# Fitting a nanobody to 4a-hydroxytetrahydrobiopterin dehydratase

The starting design is a nanobody that rests against a helix and adjoining loop of its target, 4a-hydroxytetrahydrobiopterin dehydratase from Stramenopiles. All structures and binding outcomes here are computed rather than measured.

Target: MLSLRKLSASPLVLVARGLSTRVTPTLLTETERAVAFQQITGAWQRVPERDAIRRSFEFRDFNEAWGFMGRSALLAEQMGHHPEWFNVYNRVDVTLSTHDCGGLSKNDIDMAIAMNSYAQAV

Starting binder: EVQLVESGGGLVQPGRSLTLSCAASGFTSSSYTEGWYRQAPGKQRELVAAIHGSDIYYADSVKGRFTISRDNAKNSIYLQMNSLRPEDTALYYCARDDEDSVTLDFVWGQGTQVTVSS

Numbering is sequential along each chain, not an antibody scheme. In the binder's CDR2 loop, Asp55 hydrogen-bonds to the start of the helix, and Tyr57 lies along it. In CDR3, Leu104 nestles among target Phe37, Ile40, Thr41, Trp44 and Arg46, while Glu99 sits near target Glu30. Each trial mutates the incumbent, the best binder so far, and is compared with it.

## Trial 1

What comes of changing histidine 52 to lysine, serine 101 to tyrosine and leucine 104 to glutamate?

Result: Predicted affinity decreases sharply, and no reliable pose emerges. In the incumbent, His52 touches target Glu30 and Ser101's backbone bonds to target Arg46. Burying a charge in Leu104's largely hydrophobic pocket is a plausible cause, though not an isolated one.

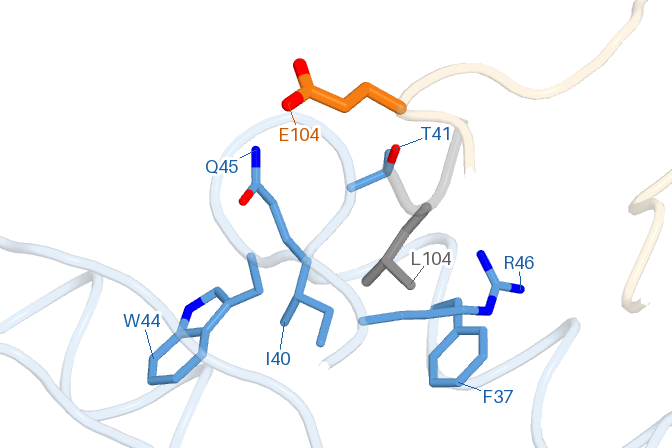
Leucine 104 to glutamate, overlaid on the earlier pose, with the old side chain gray, the new orange, and target residues including Phe37 and Trp44 blue. The close-ups each come from a single predicted structure, whose polar contacts are dashed; the text counts only contacts that most of the models share.

## Trial 2

How does the binder fare with aspartate 55 to glycine, tyrosine 57 to aspartate and aspartate 105 to glycine?

Result: The modelled interface deteriorates, and its placement is uncertain. Glycines cannot reproduce the side-chain hydrogen bonds from Asp55 to the helix or Asp105 to target Thr41, and aspartate probably covers target Thr31 and Val35 less well than tyrosine.

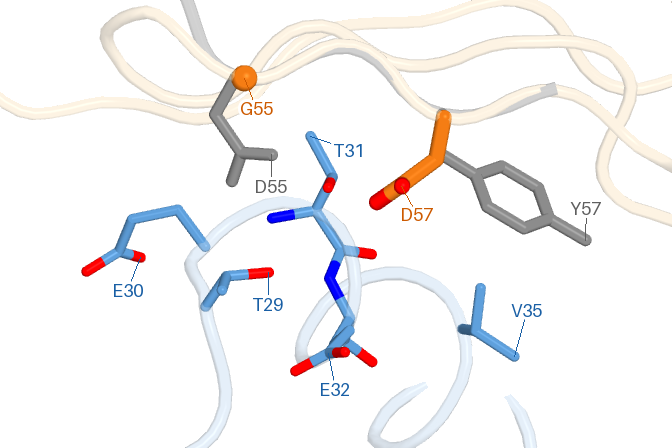
Aspartate 55 to glycine and tyrosine 57 to aspartate, overlaid on the earlier pose beside target Thr29, Thr31 and Val35.

## Trial 3

What about valine 102 to glutamine with phenylalanine 106 to tryptophan?

Result: Predicted affinity increases, making this the incumbent. Gln102 keeps the backbone pairing with target Arg46 but gives up valine's contact with target Gln45. Trp106 meets target Ala34 as phenylalanine does, and Leu104 loses its backbone bond to target Thr41. These contacts do not explain the gain.

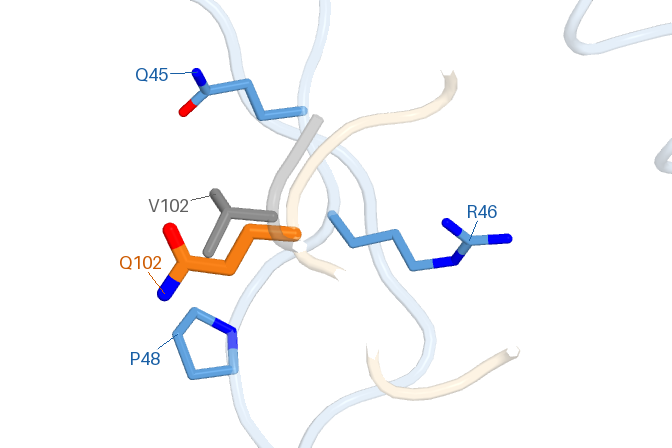
Valine 102 to glutamine beside target Gln45, Arg46 and Pro48.

## Trial 4

What follows from leucine 104 to glutamine and aspartate 105 to tyrosine?

Result: The pair is predicted to weaken binding greatly, with no dependable pose. Glutamine may be too polar for the pocket, and tyrosine may disrupt Asp105's hydrogen bond to target Thr41.

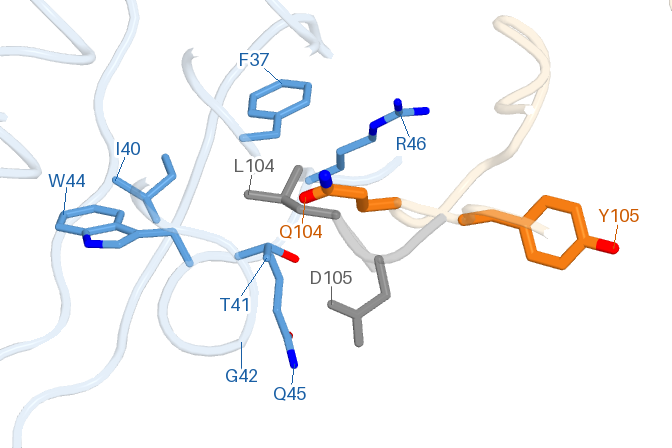
Leucine 104 to glutamine and aspartate 105 to tyrosine near target Phe37, Thr41 and Trp44.

## Trial 5

How does CDR3 respond to aspartate 98 to asparagine, glutamate 99 to arginine and threonine 103 to glutamate?

Result: The modelled interface improves greatly, and all three mutations carry forward. Arg99 forms a salt bridge with target Glu30, replacing a like-charge encounter. Glu103 lies against target Gln45 and hydrogen-bonds to it, in place of threonine's backbone bond to target Arg46. Position 98 still only grazes that arginine.

Elsewhere, Leu104 reaches target Ile53, while Asp97 loses its salt bridge to target Arg46 and Asp105 its bond to target Thr41. The charge reversal probably helps, but the credit belongs to the set.

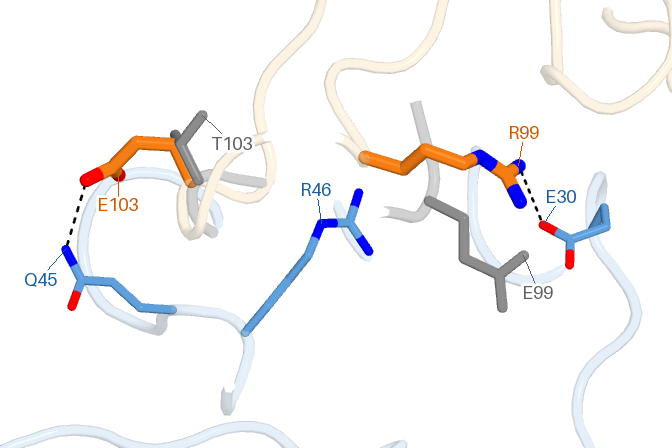
Glutamate 99 to arginine and threonine 103 to glutamate with target Glu30, Gln45 and Arg46.

## Trial 6

What happens with arginine 99 to glutamate and glutamate 103 to isoleucine?

Result: Predicted affinity is much lower. Neither new residue holds a consistent contact, so the salt bridge to target Glu30 and hydrogen bond to target Gln45 vanish. This suggests that at least one matters.

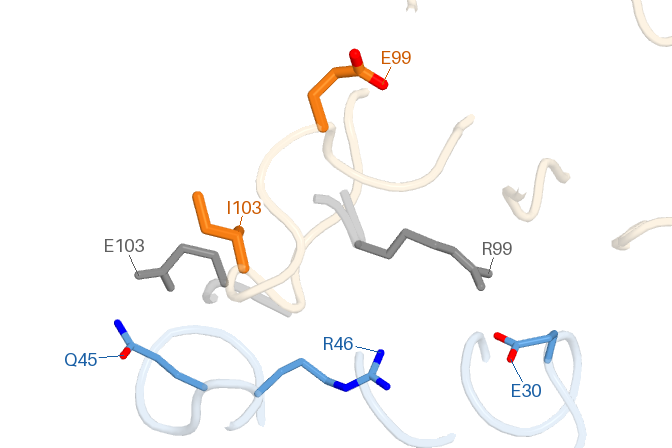
Arginine 99 to glutamate and glutamate 103 to isoleucine near target Glu30 and Gln45.

## Trial 7

What is the effect of threonine 33 to isoleucine with aspartate 55 to serine?

Result: They are predicted to diminish binding severely, and the pose is unresolved. Thr33, in CDR1, only brushes target Glu30 and Ala34, so Asp55 seems the likelier loss. A carboxylate suits the exposed backbone amides at a helix's start, which short, neutral serine may satisfy poorly.

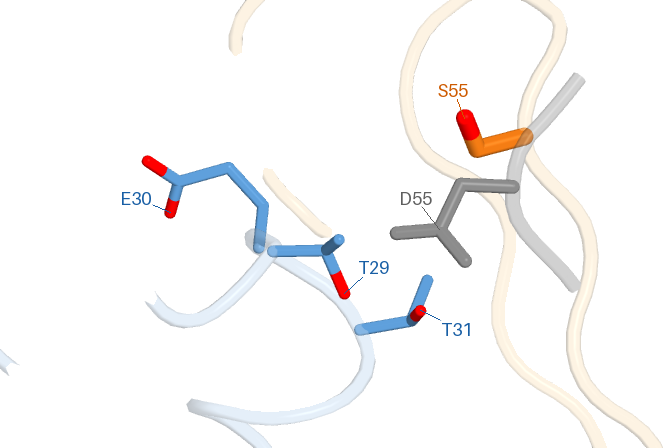
Aspartate 55 to serine beside target Thr29, Glu30 and Thr31.

## Trial 8

How do glutamine 102 to threonine and leucine 104 to phenylalanine fare?

Result: Predicted affinity decreases steeply. Thr102 keeps the backbone pairing with target Arg46 but loses contact with target Pro48. Phe104 retains leucine's neighbors, adding target Gln45 and a backbone bond to target Thr41. More contact need not mean a better fit: the ring may crowd the pocket, or the change at 102 may be costly.

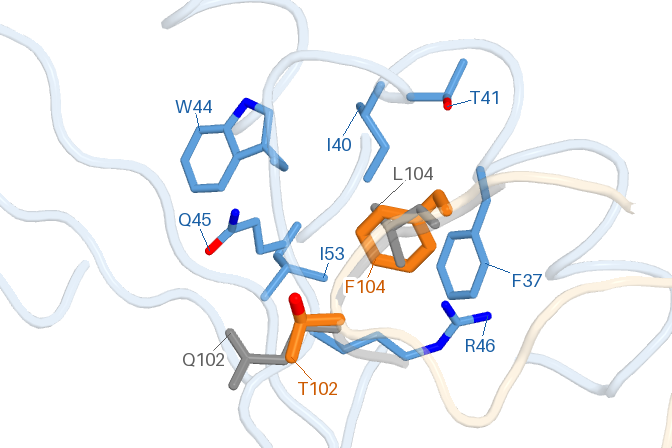
Leucine 104 to phenylalanine and glutamine 102 to threonine with target Phe37, Trp44 and Arg46.

## Trial 9

What if aspartate 55 to serine accompanies leucine 104 to phenylalanine?

Result: The modelled interface deteriorates badly, leaving no trustworthy pose. The hydrogen bonds at the helix's start and the pocket fit may both suffer, but their effects cannot be separated.

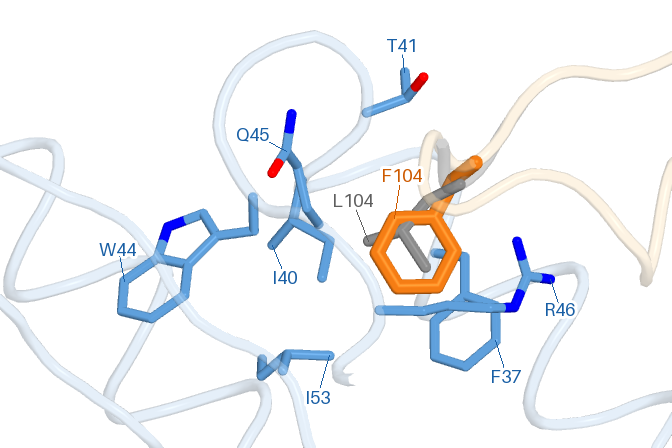
Leucine 104 to phenylalanine among target Phe37, Ile40, Trp44 and Ile53.

## Trial 10

Where do isoleucine 56 to arginine and arginine 99 to lysine lead?

Result: Predicted affinity is lower. Lys99 preserves the salt bridge with target Glu30, and position 56 remains at the fringe of target Thr31. However, Asp55 loses its bonds to the backbone of those target residues, so the cost may be indirect.

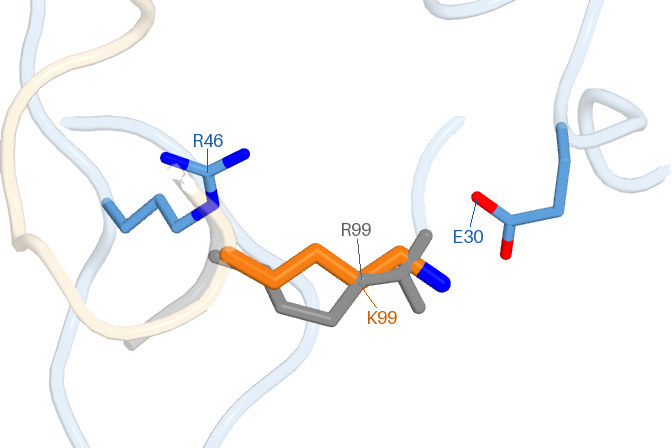
Arginine 99 to lysine with target Glu30 and Arg46.

## Trial 11

What do serine 101 to tyrosine and glutamine 102 to aspartate do?

Result: They are predicted to weaken binding markedly. Tyr101 lacks even serine's faint contact with target Arg46. Asp102 still touches target Pro48 but loses the backbone pairing, and Glu103 loses its hydrogen bond to target Gln45. The new side chains may reshape this stretch of CDR3.

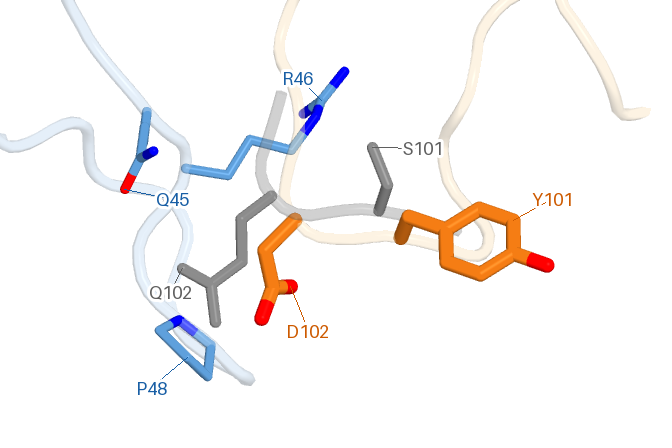
Serine 101 to tyrosine and glutamine 102 to aspartate beside target Gln45, Arg46 and Pro48.

## Trial 12

How does CDR2 take isoleucine 56 to leucine and tyrosine 57 to glutamate?

Result: Predicted affinity is far lower, and the binder shifts. Leu56 makes no lasting contact, while Glu57 skims target Thr31 and leaves target Val35. Binder Tyr37 gains contacts along the helix, but Leu47, Ala50 and Asp55 lose some of theirs. Tyr57's ring probably helps seat the binder.

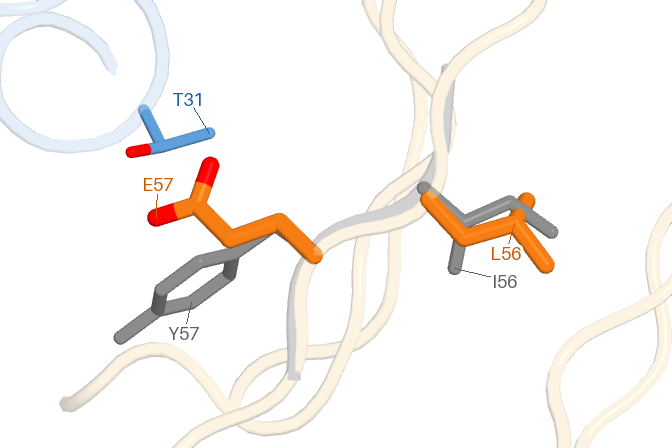
Isoleucine 56 to leucine and tyrosine 57 to glutamate near target Thr31, with the old binder overlaid on the new pose.

## Trial 13

What about threonine 33 to asparagine, glutamine 102 to leucine and tryptophan 106 to threonine?

Result: The modelled interface deteriorates sharply. In the incumbent, Thr33 is peripheral, Gln102 engages target Arg46 and Pro48, and Trp106 touches target Ala34. Without a credible new pose, the cause stays open.

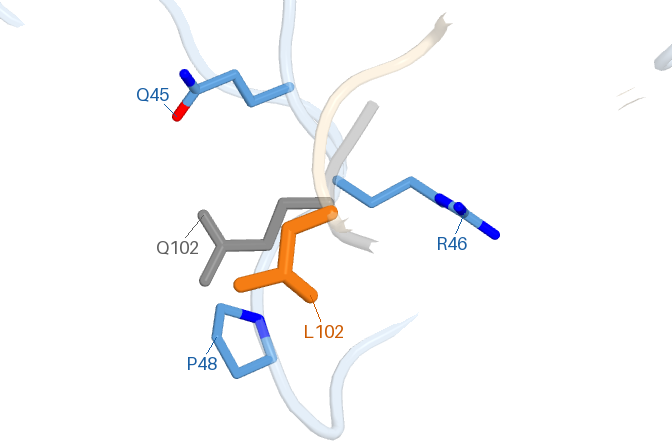
Glutamine 102 to leucine near target Gln45, Arg46 and Pro48.

## Trial 14

What comes of glutamate 34 to methionine and tryptophan 106 to leucine?

Result: The pair is predicted to boost binding, and this variant becomes the incumbent. Binder position 34, in CDR1, has no persistent target contact before or after, and Leu106 gives up the contact with target Ala34. The backbone of binder Arg45 gains a bond to target Gln38, while Leu104 leaves target Ile53. The contacts offer no clear explanation, though a subtle resettling is possible.

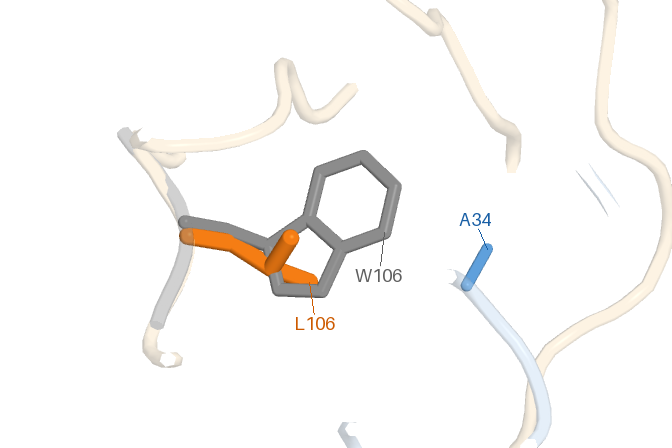
Tryptophan 106 to leucine beside target Ala34.

## Trial 15

How do isoleucine 51 to leucine and leucine 104 to threonine affect the design?

Result: Predicted affinity decreases greatly, and the binder cannot be placed reliably. Ile51 hardly reaches target Thr31, so suspicion falls on Thr104, probably too short and polar for the pocket.

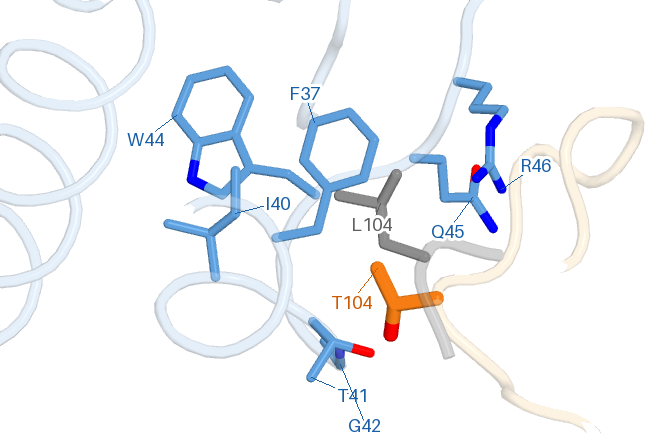
Leucine 104 to threonine, overlaid on the earlier pose among target Phe37, Ile40 and Trp44.

## Trial 16

What follows from aspartate 55 to leucine and tyrosine 57 to valine?

Result: These mutations are predicted to diminish binding heavily, with no settled pose. Leucine's side chain cannot hydrogen-bond to the helix, and valine likely covers less of target Thr31 and Val35 than the ring does.

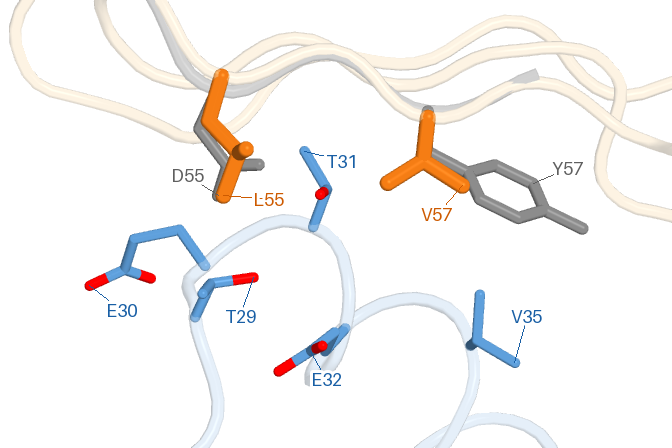
Aspartate 55 to leucine and tyrosine 57 to valine, overlaid on the earlier pose near target Thr29, Thr31 and Val35.

## Trial 17

What happens with isoleucine 56 to leucine, glutamate 103 to glutamine and leucine 104 to valine?

Result: Predicted affinity is much lower. Position 56 stays marginal, and Gln103 keeps a backbone bond to target Arg46 but releases target Gln45. Val104 gains backbone bonds to the target loop and touches target Gln45, yet stops packing against target Thr41 and Arg46. Gln102 also leaves target Pro48. The new bonds apparently cannot offset the altered side-chain fit.

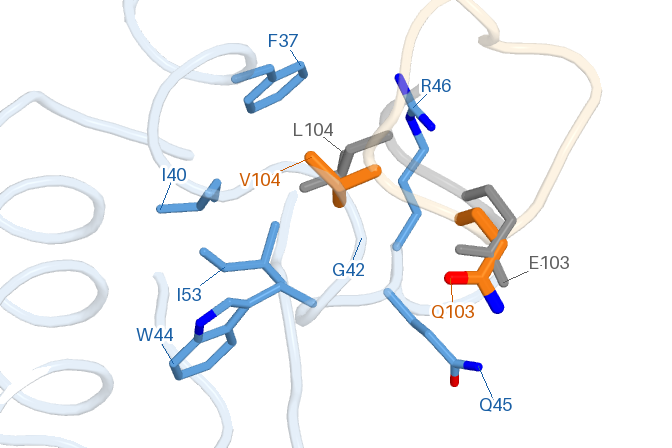
Glutamate 103 to glutamine and leucine 104 to valine with target Phe37, Trp44 and Gln45.

## Trial 18

Where do alanine 50 to serine, serine 101 to threonine and glutamine 102 to arginine lead?

Result: The modelled interface deteriorates greatly. Ser50 loosens alanine's contact with target Thr31, and Thr101 loses serine's backbone bond to target Arg46, while Arg102 keeps glutamine's contacts. The losses may outweigh gains between Tyr37 and target Gln38 and between Asp105 and target Thr41.

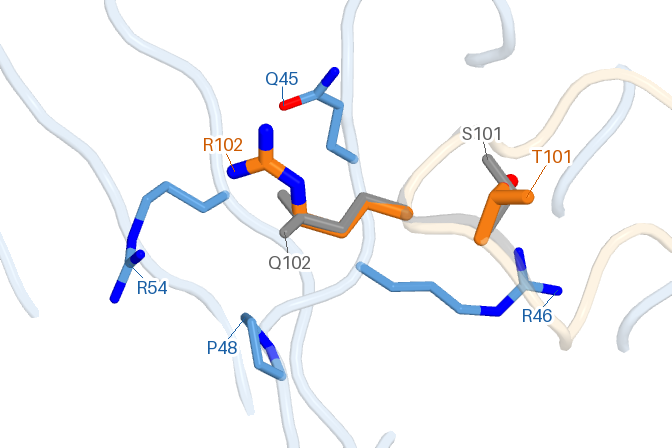
Serine 101 to threonine and glutamine 102 to arginine near target Arg46, Pro48 and Arg54.

## Trial 19

What is the effect of arginine 99 to glutamate with glutamine 102 to proline?

Result: Together they are predicted to weaken binding severely. Pro102 preserves the contacts with target Arg46 and Pro48, whereas Glu99 trades the salt bridge for a like charge beside target Glu30. Repulsion is the likelier cause, although proline could also strain the loop.

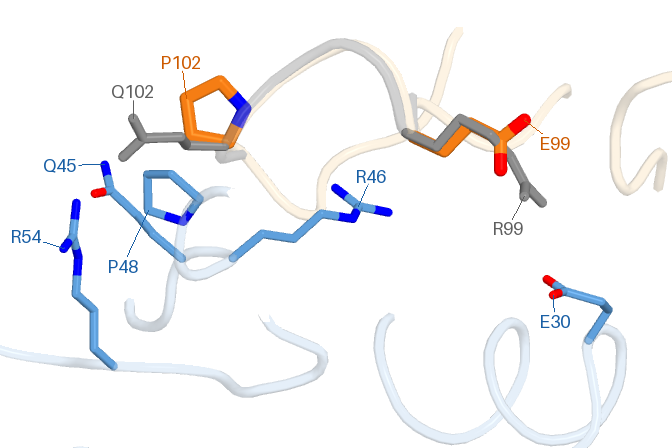
Arginine 99 to glutamate and glutamine 102 to proline with target Glu30, Arg46 and Pro48.

## What this target wants from a binder

The best design is the variant from trial 14, whose predicted affinity is far higher than the start's and whose interface is confidently modelled. It carries Met34, Asn98, Arg99, Gln102, Glu103 and Leu106.

Final binder: EVQLVESGGGLVQPGRSLTLSCAASGFTSSSYTMGWYRQAPGKQRELVAAIHGSDIYYADSVKGRFTISRDNAKNSIYLQMNSLRPEDTALYYCARDNRDSQELDLVWGQGTQVTVSS

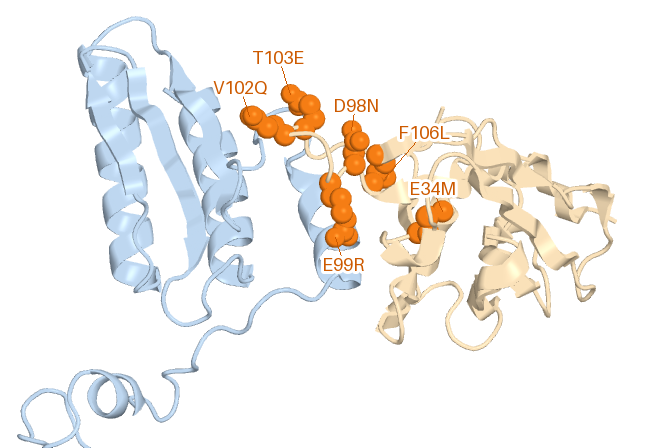
The whole final complex, with the target pale blue, the binder pale orange and side chains that differ from the start as orange spheres.

Because mutations come in groups, preferences at single positions are inferences. Along the helix, the predictions favor aspartate at binder position 55 to hydrogen-bond with target Thr29 through Thr31, tyrosine at 57 to cover target Thr31 and Val35, and small, nonpolar alanine at 50. They also favor a positive charge at 99, probably arginine, opposite target Glu30.

Along the target loop, they favor leucine at binder position 104 for the pocket by target Phe37 and Trp44, glutamate at 103 against target Gln45, and glutamine at 102, pairing its backbone with target Arg46 while touching target Pro48.

The predictions argue against a negative charge at 99, removing the carboxylate at 55 or the ring at 57, and making 104 polar, smaller or bulkier. They also counsel caution with mutations that disturb the CDR3 backbone bonds to target Arg46.